The starting design is a 90-residue minibinder set against an arginine-rich surface of a bacterial succinylglutamate desuccinylase/aspartoacylase catalytic domain-containing protein. Nothing here is measured: all structures and binding effects are computational predictions.

Target: MALPVRVVHGALPGPTVWLNAAIHGDEVCGVEIITRVLRGLSPEYLAGTVLAVPVVNVHGFIGGDRYLPDRRDLNRSFPGSATGSLAAQIAHLFMTEIVSRSDIGIDLHTASNHRSNLPQIRADLDDPPTRRLAEAFGAPVMVHAPSRAGTLRRAATRRGSTVLVYEAGEALRFDEQAIVVGVGGVRRVLAAVGLTSPVDPPDSPSLVSRSTAWVRAPRSGILHLHVSTGAVVARRQVLGTVDDAFANSLAAIRAPRDGLVIGQTRSPIVNRGDAVLHVATID

Starting design: MRHLRVILERINKRRAKILVYDENGNLIREVEVRSRSEDDVDAFDWLDPLDKVFEEFDREDDGGVGYDLEFAPSISPREARRIMDALSEP

Backbone model:
Amino acid sequence: MALPVRVVHGALPGPTVWLNAAIHGDEVCGVEIITRVLRGLSPEYLAGTVLAVPVVNVHGFIGGDRYLPDRRDLNRSFPGSATGSLAAQIAHLFMTEIVSRSDIGIDLHTASNHRSNLPQIRADLDDPPTRRLAEAFGAPVMVHAPSRAGTLRRAATRRGSTVLVYEAGEALRFDEQAIVVGVGGVRRVLAAVGLTSPVDPPDSPSLVSRSTAWVRAPRSGILHLHVSTGAVVARRQVLGTVDDAFANSLAAIRAPRDGLVIGQTRSPIVNRGDAVLHVATID
Amino acid sequence: MRHLRVILERINKRRAKILVYDENGNLIREVEVRSRSEDDVDAFDWLDPLDKVFEEFDREDDGGVGYDLEFAPSISPREARRIMDALSEP
């Protein structure tokens, strides 16, 4: 079994950075981000190495599917194993061939489940090297999030890598804002670690969040949101309604706190308990 | 041991279990899961107990632990999809 890898080895010594996308096979914006970044690299000016893995979950990607064919989540299979499930073997190969050779990683995701994310970094903002790179990336918001067992980020940071997770846009769809922000962010990180020449800083600093809340549908029905990602909301503000098929309002969707909408569902059909908005408290 | 097999099983309306097997097929951990509040159609809060189990094993192994999540027939495909999706959320 082999991972498709593009290696750009620079003429000058420097760090090794990996870029990966499509751990979830339907999260295609990161594939385009990596492609655009690679087109802008020249080995003659590069101080170090870029290891690009545009599609980690090749089997899911071919089918347009988040999960592997056996319904396993690759991002719960890290650090993997040389034997066992397909997921475990792919995770193991990524750890041994990419992470082991790298100092820094950028893991590119979109939202899932018919949701879209405001472009954002998720990282350990209590780690100064990680926070520095998150700031350099310059997404609209960066969210302090502890890593979770079985993820690439947890396994790689345990081995000493600095890792950023970029979340932007939605699955199975190119989102030009998500792509442009991601390309700019990756380029700024490459410059910040000395792989490329300096680039302009982001237009404005990232907003910082240390606490988020999912807003869930209180009833099944037809969802009408009044806000979208990027909206600033106030606690108790009505953000939308859940209606029946006869236009009777069944429930209001209310903000649980003041904050920034960093994720939203794009599905108008919701069941009770479905996540419909993700709200970040801004520091 | 670096990769676990985790099975979710509903016993009845109020009780469910998380079963953890090592790579040799031995049951090495069993956790009971309680029903959610009465207003939930899907009666079980799986996420916090699963997270605790995963972090417990991750702490015990310096190389880290991954896992394969599986669902016994007592877990409907719809409930299984909701659990997988919720665990995949950042």

The binder's first helix presents D51, E55 and D58 to target R148, R154 and R158. On its fourth strand, Y67 pairs with the backbone of target R76, while D68 and E70 form salt bridges with target R72. Its second helix lies against target Y67 and N113, and its tail reaches target R115, W214 and R216.

## Mutant 1

Our model suggests that H to F at position 3, with E to D at position 55, hinders recognition of the target. On the binder's first strand, H3 rests against target S77 and A88, whereas F3 finds no stable partner. Binder D55 keeps the salt bridge to target R154 but loses the hydrogen bond to the backbone of target A149, perhaps because aspartate is shorter. Either mutation could be responsible.

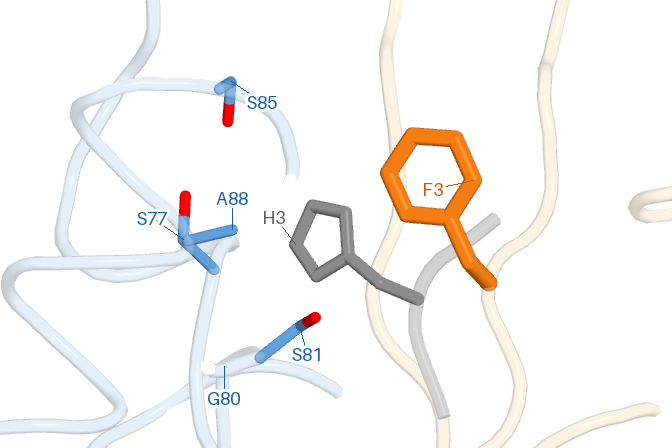
H to F at position 3 near target S77 and A88, with the old side chain gray, the new one orange and target residues blue. Throughout, dashed lines are the polar contacts of just the one model drawn; some don't hold up in repeat predictions, and the text doesn't count them.

## Mutant 2

Per the model, E to Y at position 55, with S to L at position 88, probably lowers affinity sharply. Tyrosine removes the charge facing target R154, and leucine removes a second-helix hydroxyl that bonds to target R66 and D73. The mutant cannot be placed reliably, so its contacts are unknown.

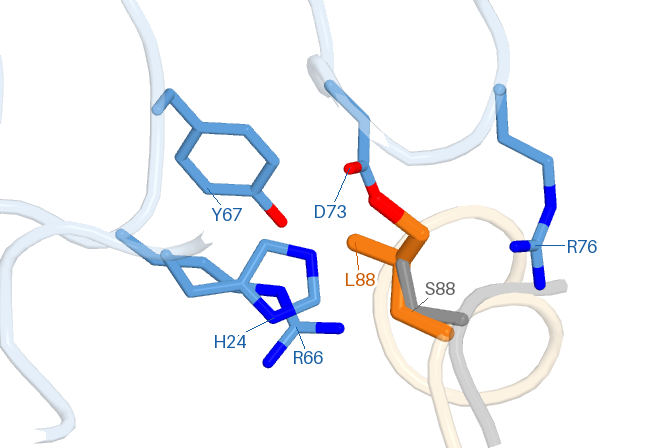
S to L at position 88, near target R66 and D73.

## Mutant 3

Applied to the starting design, E to Y at position 55, V to S at position 65 and S to D at position 88 are predicted to strongly disfavor binding. Binder V65, on the fourth strand, only grazes the target, while the other mutations replace hydrogen-bonding side chains. No dependable complex emerges to separate their effects.

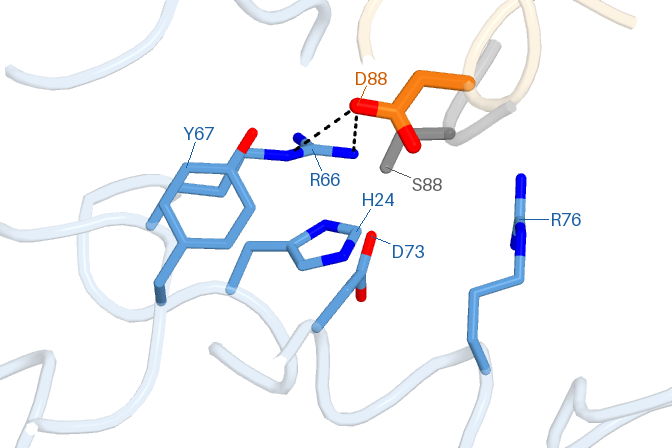
S to D at position 88, near target R66 and D73.

## Mutant 4

Following Y to F at position 67, the target is expected to be bound better than by the starting design. Binder F67 retains the backbone pairing with target R76, gives up the hydroxyl's hydrogen bonds and leans on target A149. Binder F54 now settles against target R76. The hydroxyl may cost more to bury here than its bonds repay. This becomes the best design so far.

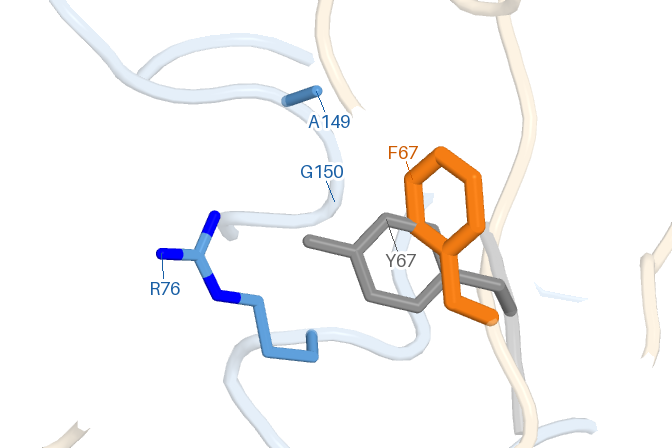
Y to F at position 67, beside target R76, A149 and G150.

## Mutant 5

Our model suggests that F to V at position 44, with F to L at position 67, hinders recognition. In the binder's first helix, F44 covers target R216, G273 and D274, but the smaller valine makes no lasting contact. Binder L67 loses both the pairing with target R76 and the packing against target A149. One or both rings seem useful.

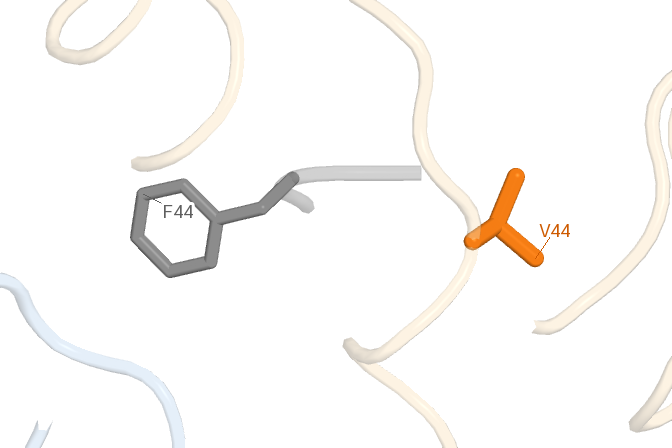
F to V at position 44, with the old binder overlaid on the new pose and no target residue near enough to draw.

## Mutant 6

Per the model, R to E at position 59, with M to R at position 84, probably boosts affinity. In the binder's second helix, R84 stays against target Y67 and also lies along target R71, despite their like charges. First-helix E59 has no steady contact, but replacing an arginine near target R158 may ease repulsion. Neither mutation can be credited alone, and both are carried forward.

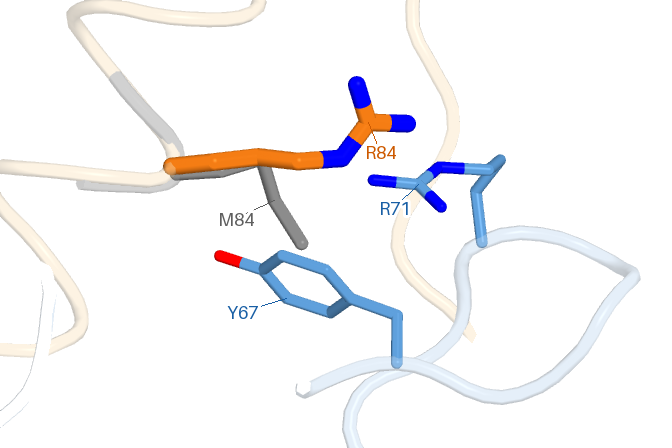
M to R at position 84, beside target Y67 and R71.

## Mutant 7

Applied to the best design so far, D to E at position 58, G to T at position 63 and D to Y at position 68 are predicted to strongly disfavor binding. Binder D58 had bridged target R154 and R158, and binder D68 had engaged target R72 and S85. Replacing the loop glycine may also restrict the backbone. Without a trustworthy pose, the cause stays open.

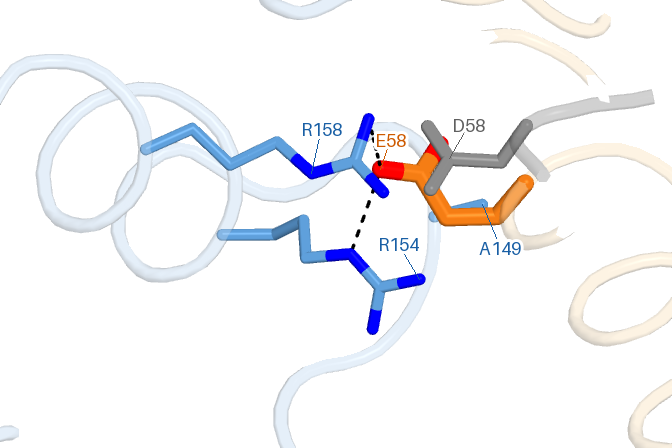
D to E at position 58, near target A149, R154 and R158.

## Mutant 8

Following F to Y at position 67, the target is expected to be bound worse than by the best design so far. The backbone pairing with target R76 survives, but the ring no longer rests on target A149, and binder F54 loses its packing against target R76. This agrees with mutant 4.

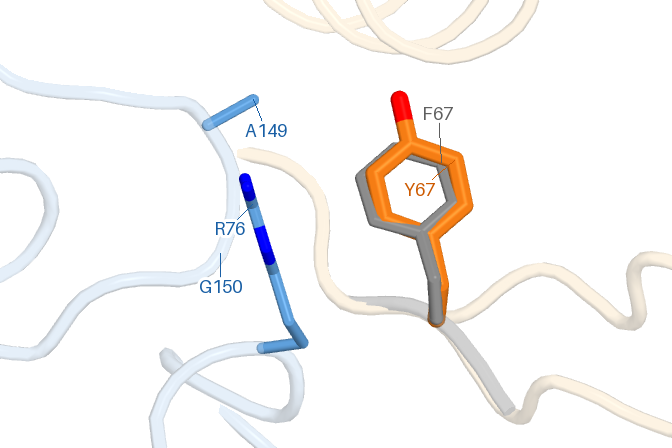
F to Y at position 67, beside target R76, A149 and G150.

## Mutant 9

Our model suggests that F to M at position 54, with D to E at position 62, enhances recognition. In the binder's first helix, M54 only brushes target R76 and A149, where the ring had pressed against that arginine. Either acid at loop position 62 just skims target R158. These contacts do not explain the gain. Both mutations are kept.

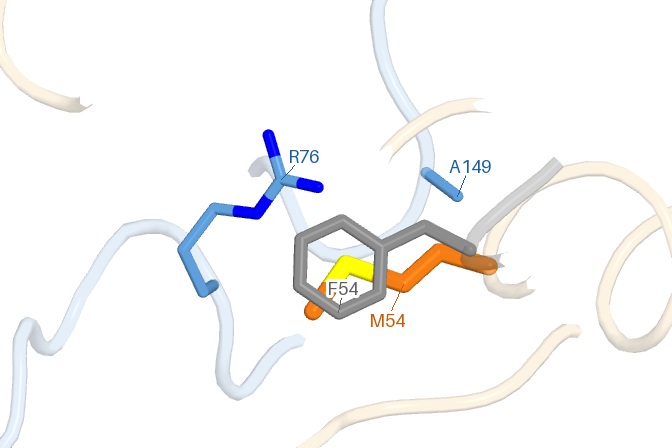
F to M at position 54, near target R76 and A149.

## Mutant 10

Per the model, M to D at position 1, with E to I at position 89, probably lowers affinity greatly. Binder M1 had touched target P79, while binder E89 had lain against target W214 and formed a salt bridge with target R216. Neither replacement holds a contact, and the binder sits differently. Losing the tail's acidic side chain is a plausible cause.

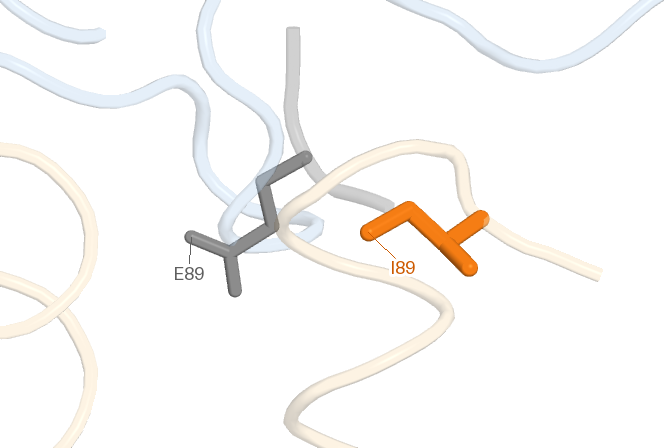
E to I at position 89, with the old binder overlaid on the new pose and no target residue near enough to draw.

## Mutant 11

Applied to the best design so far, F to Q at position 67 and L to I at position 69 are computed to strongly disfavor binding. Binder Q67 loses the ring's packing against target A149 and the pairing with target R76. Further along the strand, I69 loses a faint contact with target R72. As in mutant 5, a ring may help seat this strand.

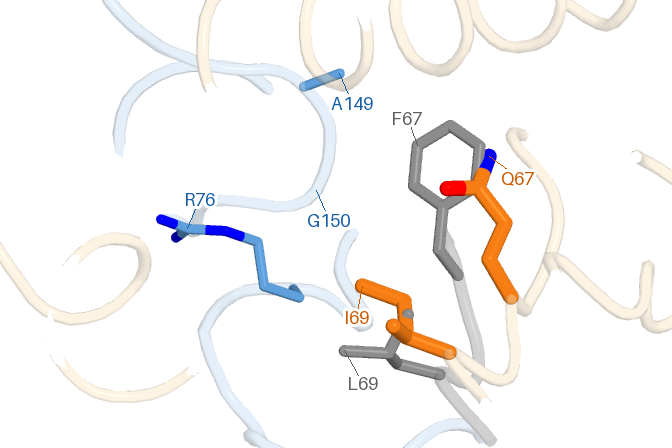
F to Q at position 67 and L to I at position 69, with target R76, A149 and G150.

## Mutant 12

Following D to E at position 58, the target is expected to be bound far worse than by the best design so far. Binder E58 still pairs with target R154, but its salt bridge to target R158 gives way to a backbone hydrogen bond. Binder H3 also loses its packing against target S77 and A88. The charge is unchanged, so side-chain length appears to matter.

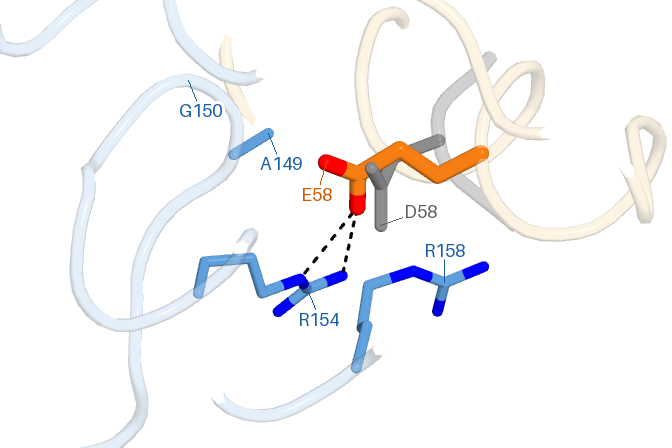
D to E at position 58, beside target A149, R154 and R158.

## Mutant 13

Our model suggests that M to S at position 1, F to Y at position 67 and E to D at position 89 together enhance recognition. Binder D89 adds a salt bridge to target R115 while still engaging target R216 and W214. Binder S1 only grazes target P79, binder Y67 rests on target R76, and binder V65 gains backbone pairing with target G150.

Tyrosine alone is unfavorable in mutant 8, so the gain may come from its companions or from changed surroundings, which now include binder M54. All three mutations are carried forward.

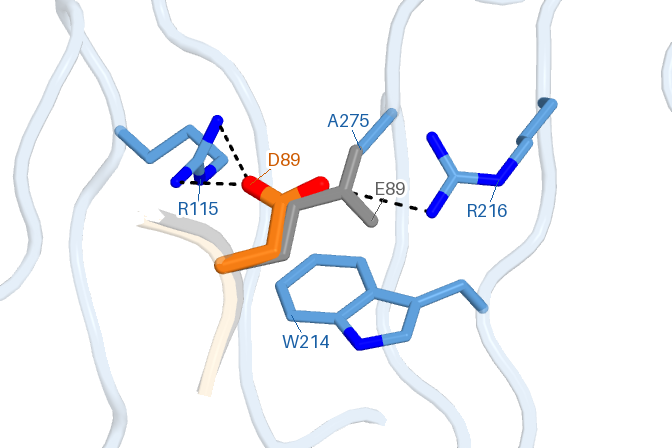
E to D at position 89, near target R115, W214 and R216.

## Mutant 14

Per the model, E to W at position 55, with S to T at position 88, probably lowers affinity steeply. Tryptophan cannot reproduce the salt bridge to target R154, and threonine adds a methyl where binder S88 now bonds to target S112 and N113. No reliable placement is found. As in mutants 2 and 3, both positions change together, so neither can be blamed alone.

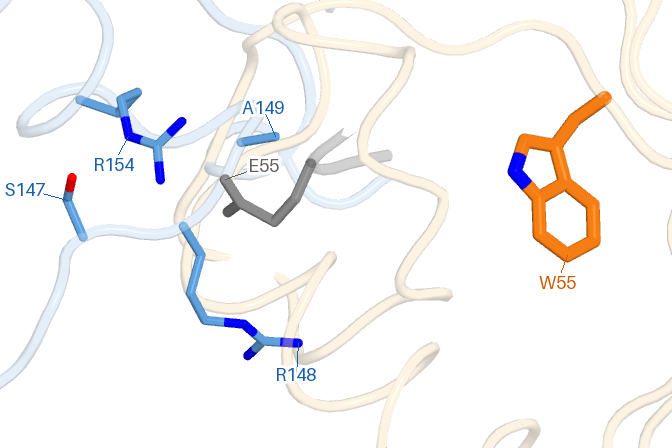
E to W at position 55, with the mutant overlaid on the earlier pose near target R148, A149 and R154.

## Mutant 15

Applied to the best design so far, F to S at position 44 and Y to W at position 67 are predicted to strongly disfavor binding. Binder W67 preserves the contacts with target R76. However, binder S44 scarcely reaches target R216, and binder D89 loses its salt bridge to that arginine. This points toward position 44, though tryptophan's bulk may contribute.

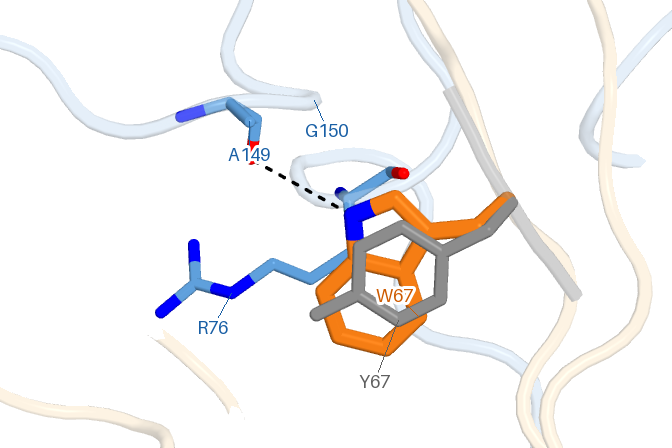
Y to W at position 67, beside target R76, A149 and G150.

## Mutant 16

Following E to D at position 55 and R to K at position 84, the target is expected to be bound worse than by the best design so far. Binder D55 again misses the backbone of target A149. Binder K84 stays against target Y67 but loses arginine's packing and hydrogen bond with target R71, while remaining near its positive charge. Preserving charge seems insufficient for this pair.

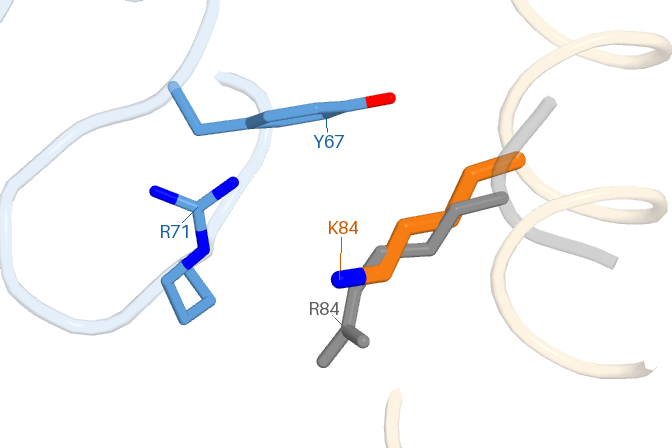
R to K at position 84, beside target Y67 and R71.

## What this target wants

The best design overall is mutant 13, predicted to bind far better than the start. It carries S1, M54, E59, E62, R84 and D89, with position 67 back to tyrosine.

Final design: SRHLRVILERINKRRAKILVYDENGNLIREVEVRSRSEDDVDAFDWLDPLDKVMEEFDEEDEGGVGYDLEFAPSISPREARRIRDALSDP

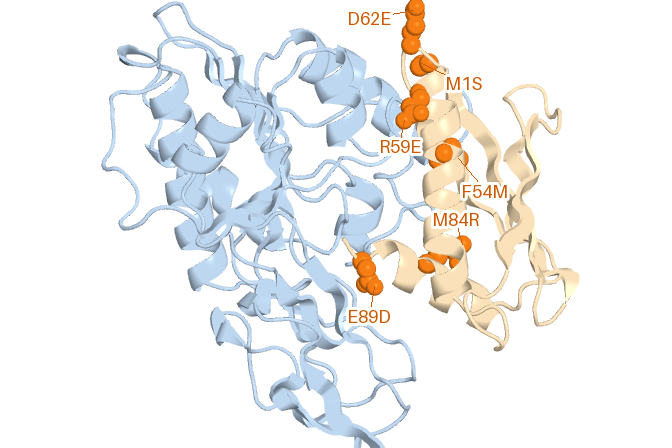
The final complex, with the target pale blue, the binder pale orange and side chains that differ from the start as orange spheres.

The predictions favor acids that meet the target's arginines at the appropriate reach. The clearest case is binder D58, bridging target R154 and R158. Evidence from combined mutations also supports binder E55 against target R154 and A149, and binder D89 between target R115 and R216. Binder D68 and E70 hold target R72, though neither is tested alone.

The favored designs also have phenylalanine or tyrosine at binder position 67, depending on context, with its backbone paired to target R76. More tentatively, they favor binder F44 against target R216, binder R84 along target Y67 and R71, and a small, hydrogen-bonding serine at position 88.

The predictions argue against lengthening binder D58. With less certainty about individual causes, they also discourage a shorter or aromatic side chain at 55, removing the rings at 44 or 67, and a hydrophobic residue at 89.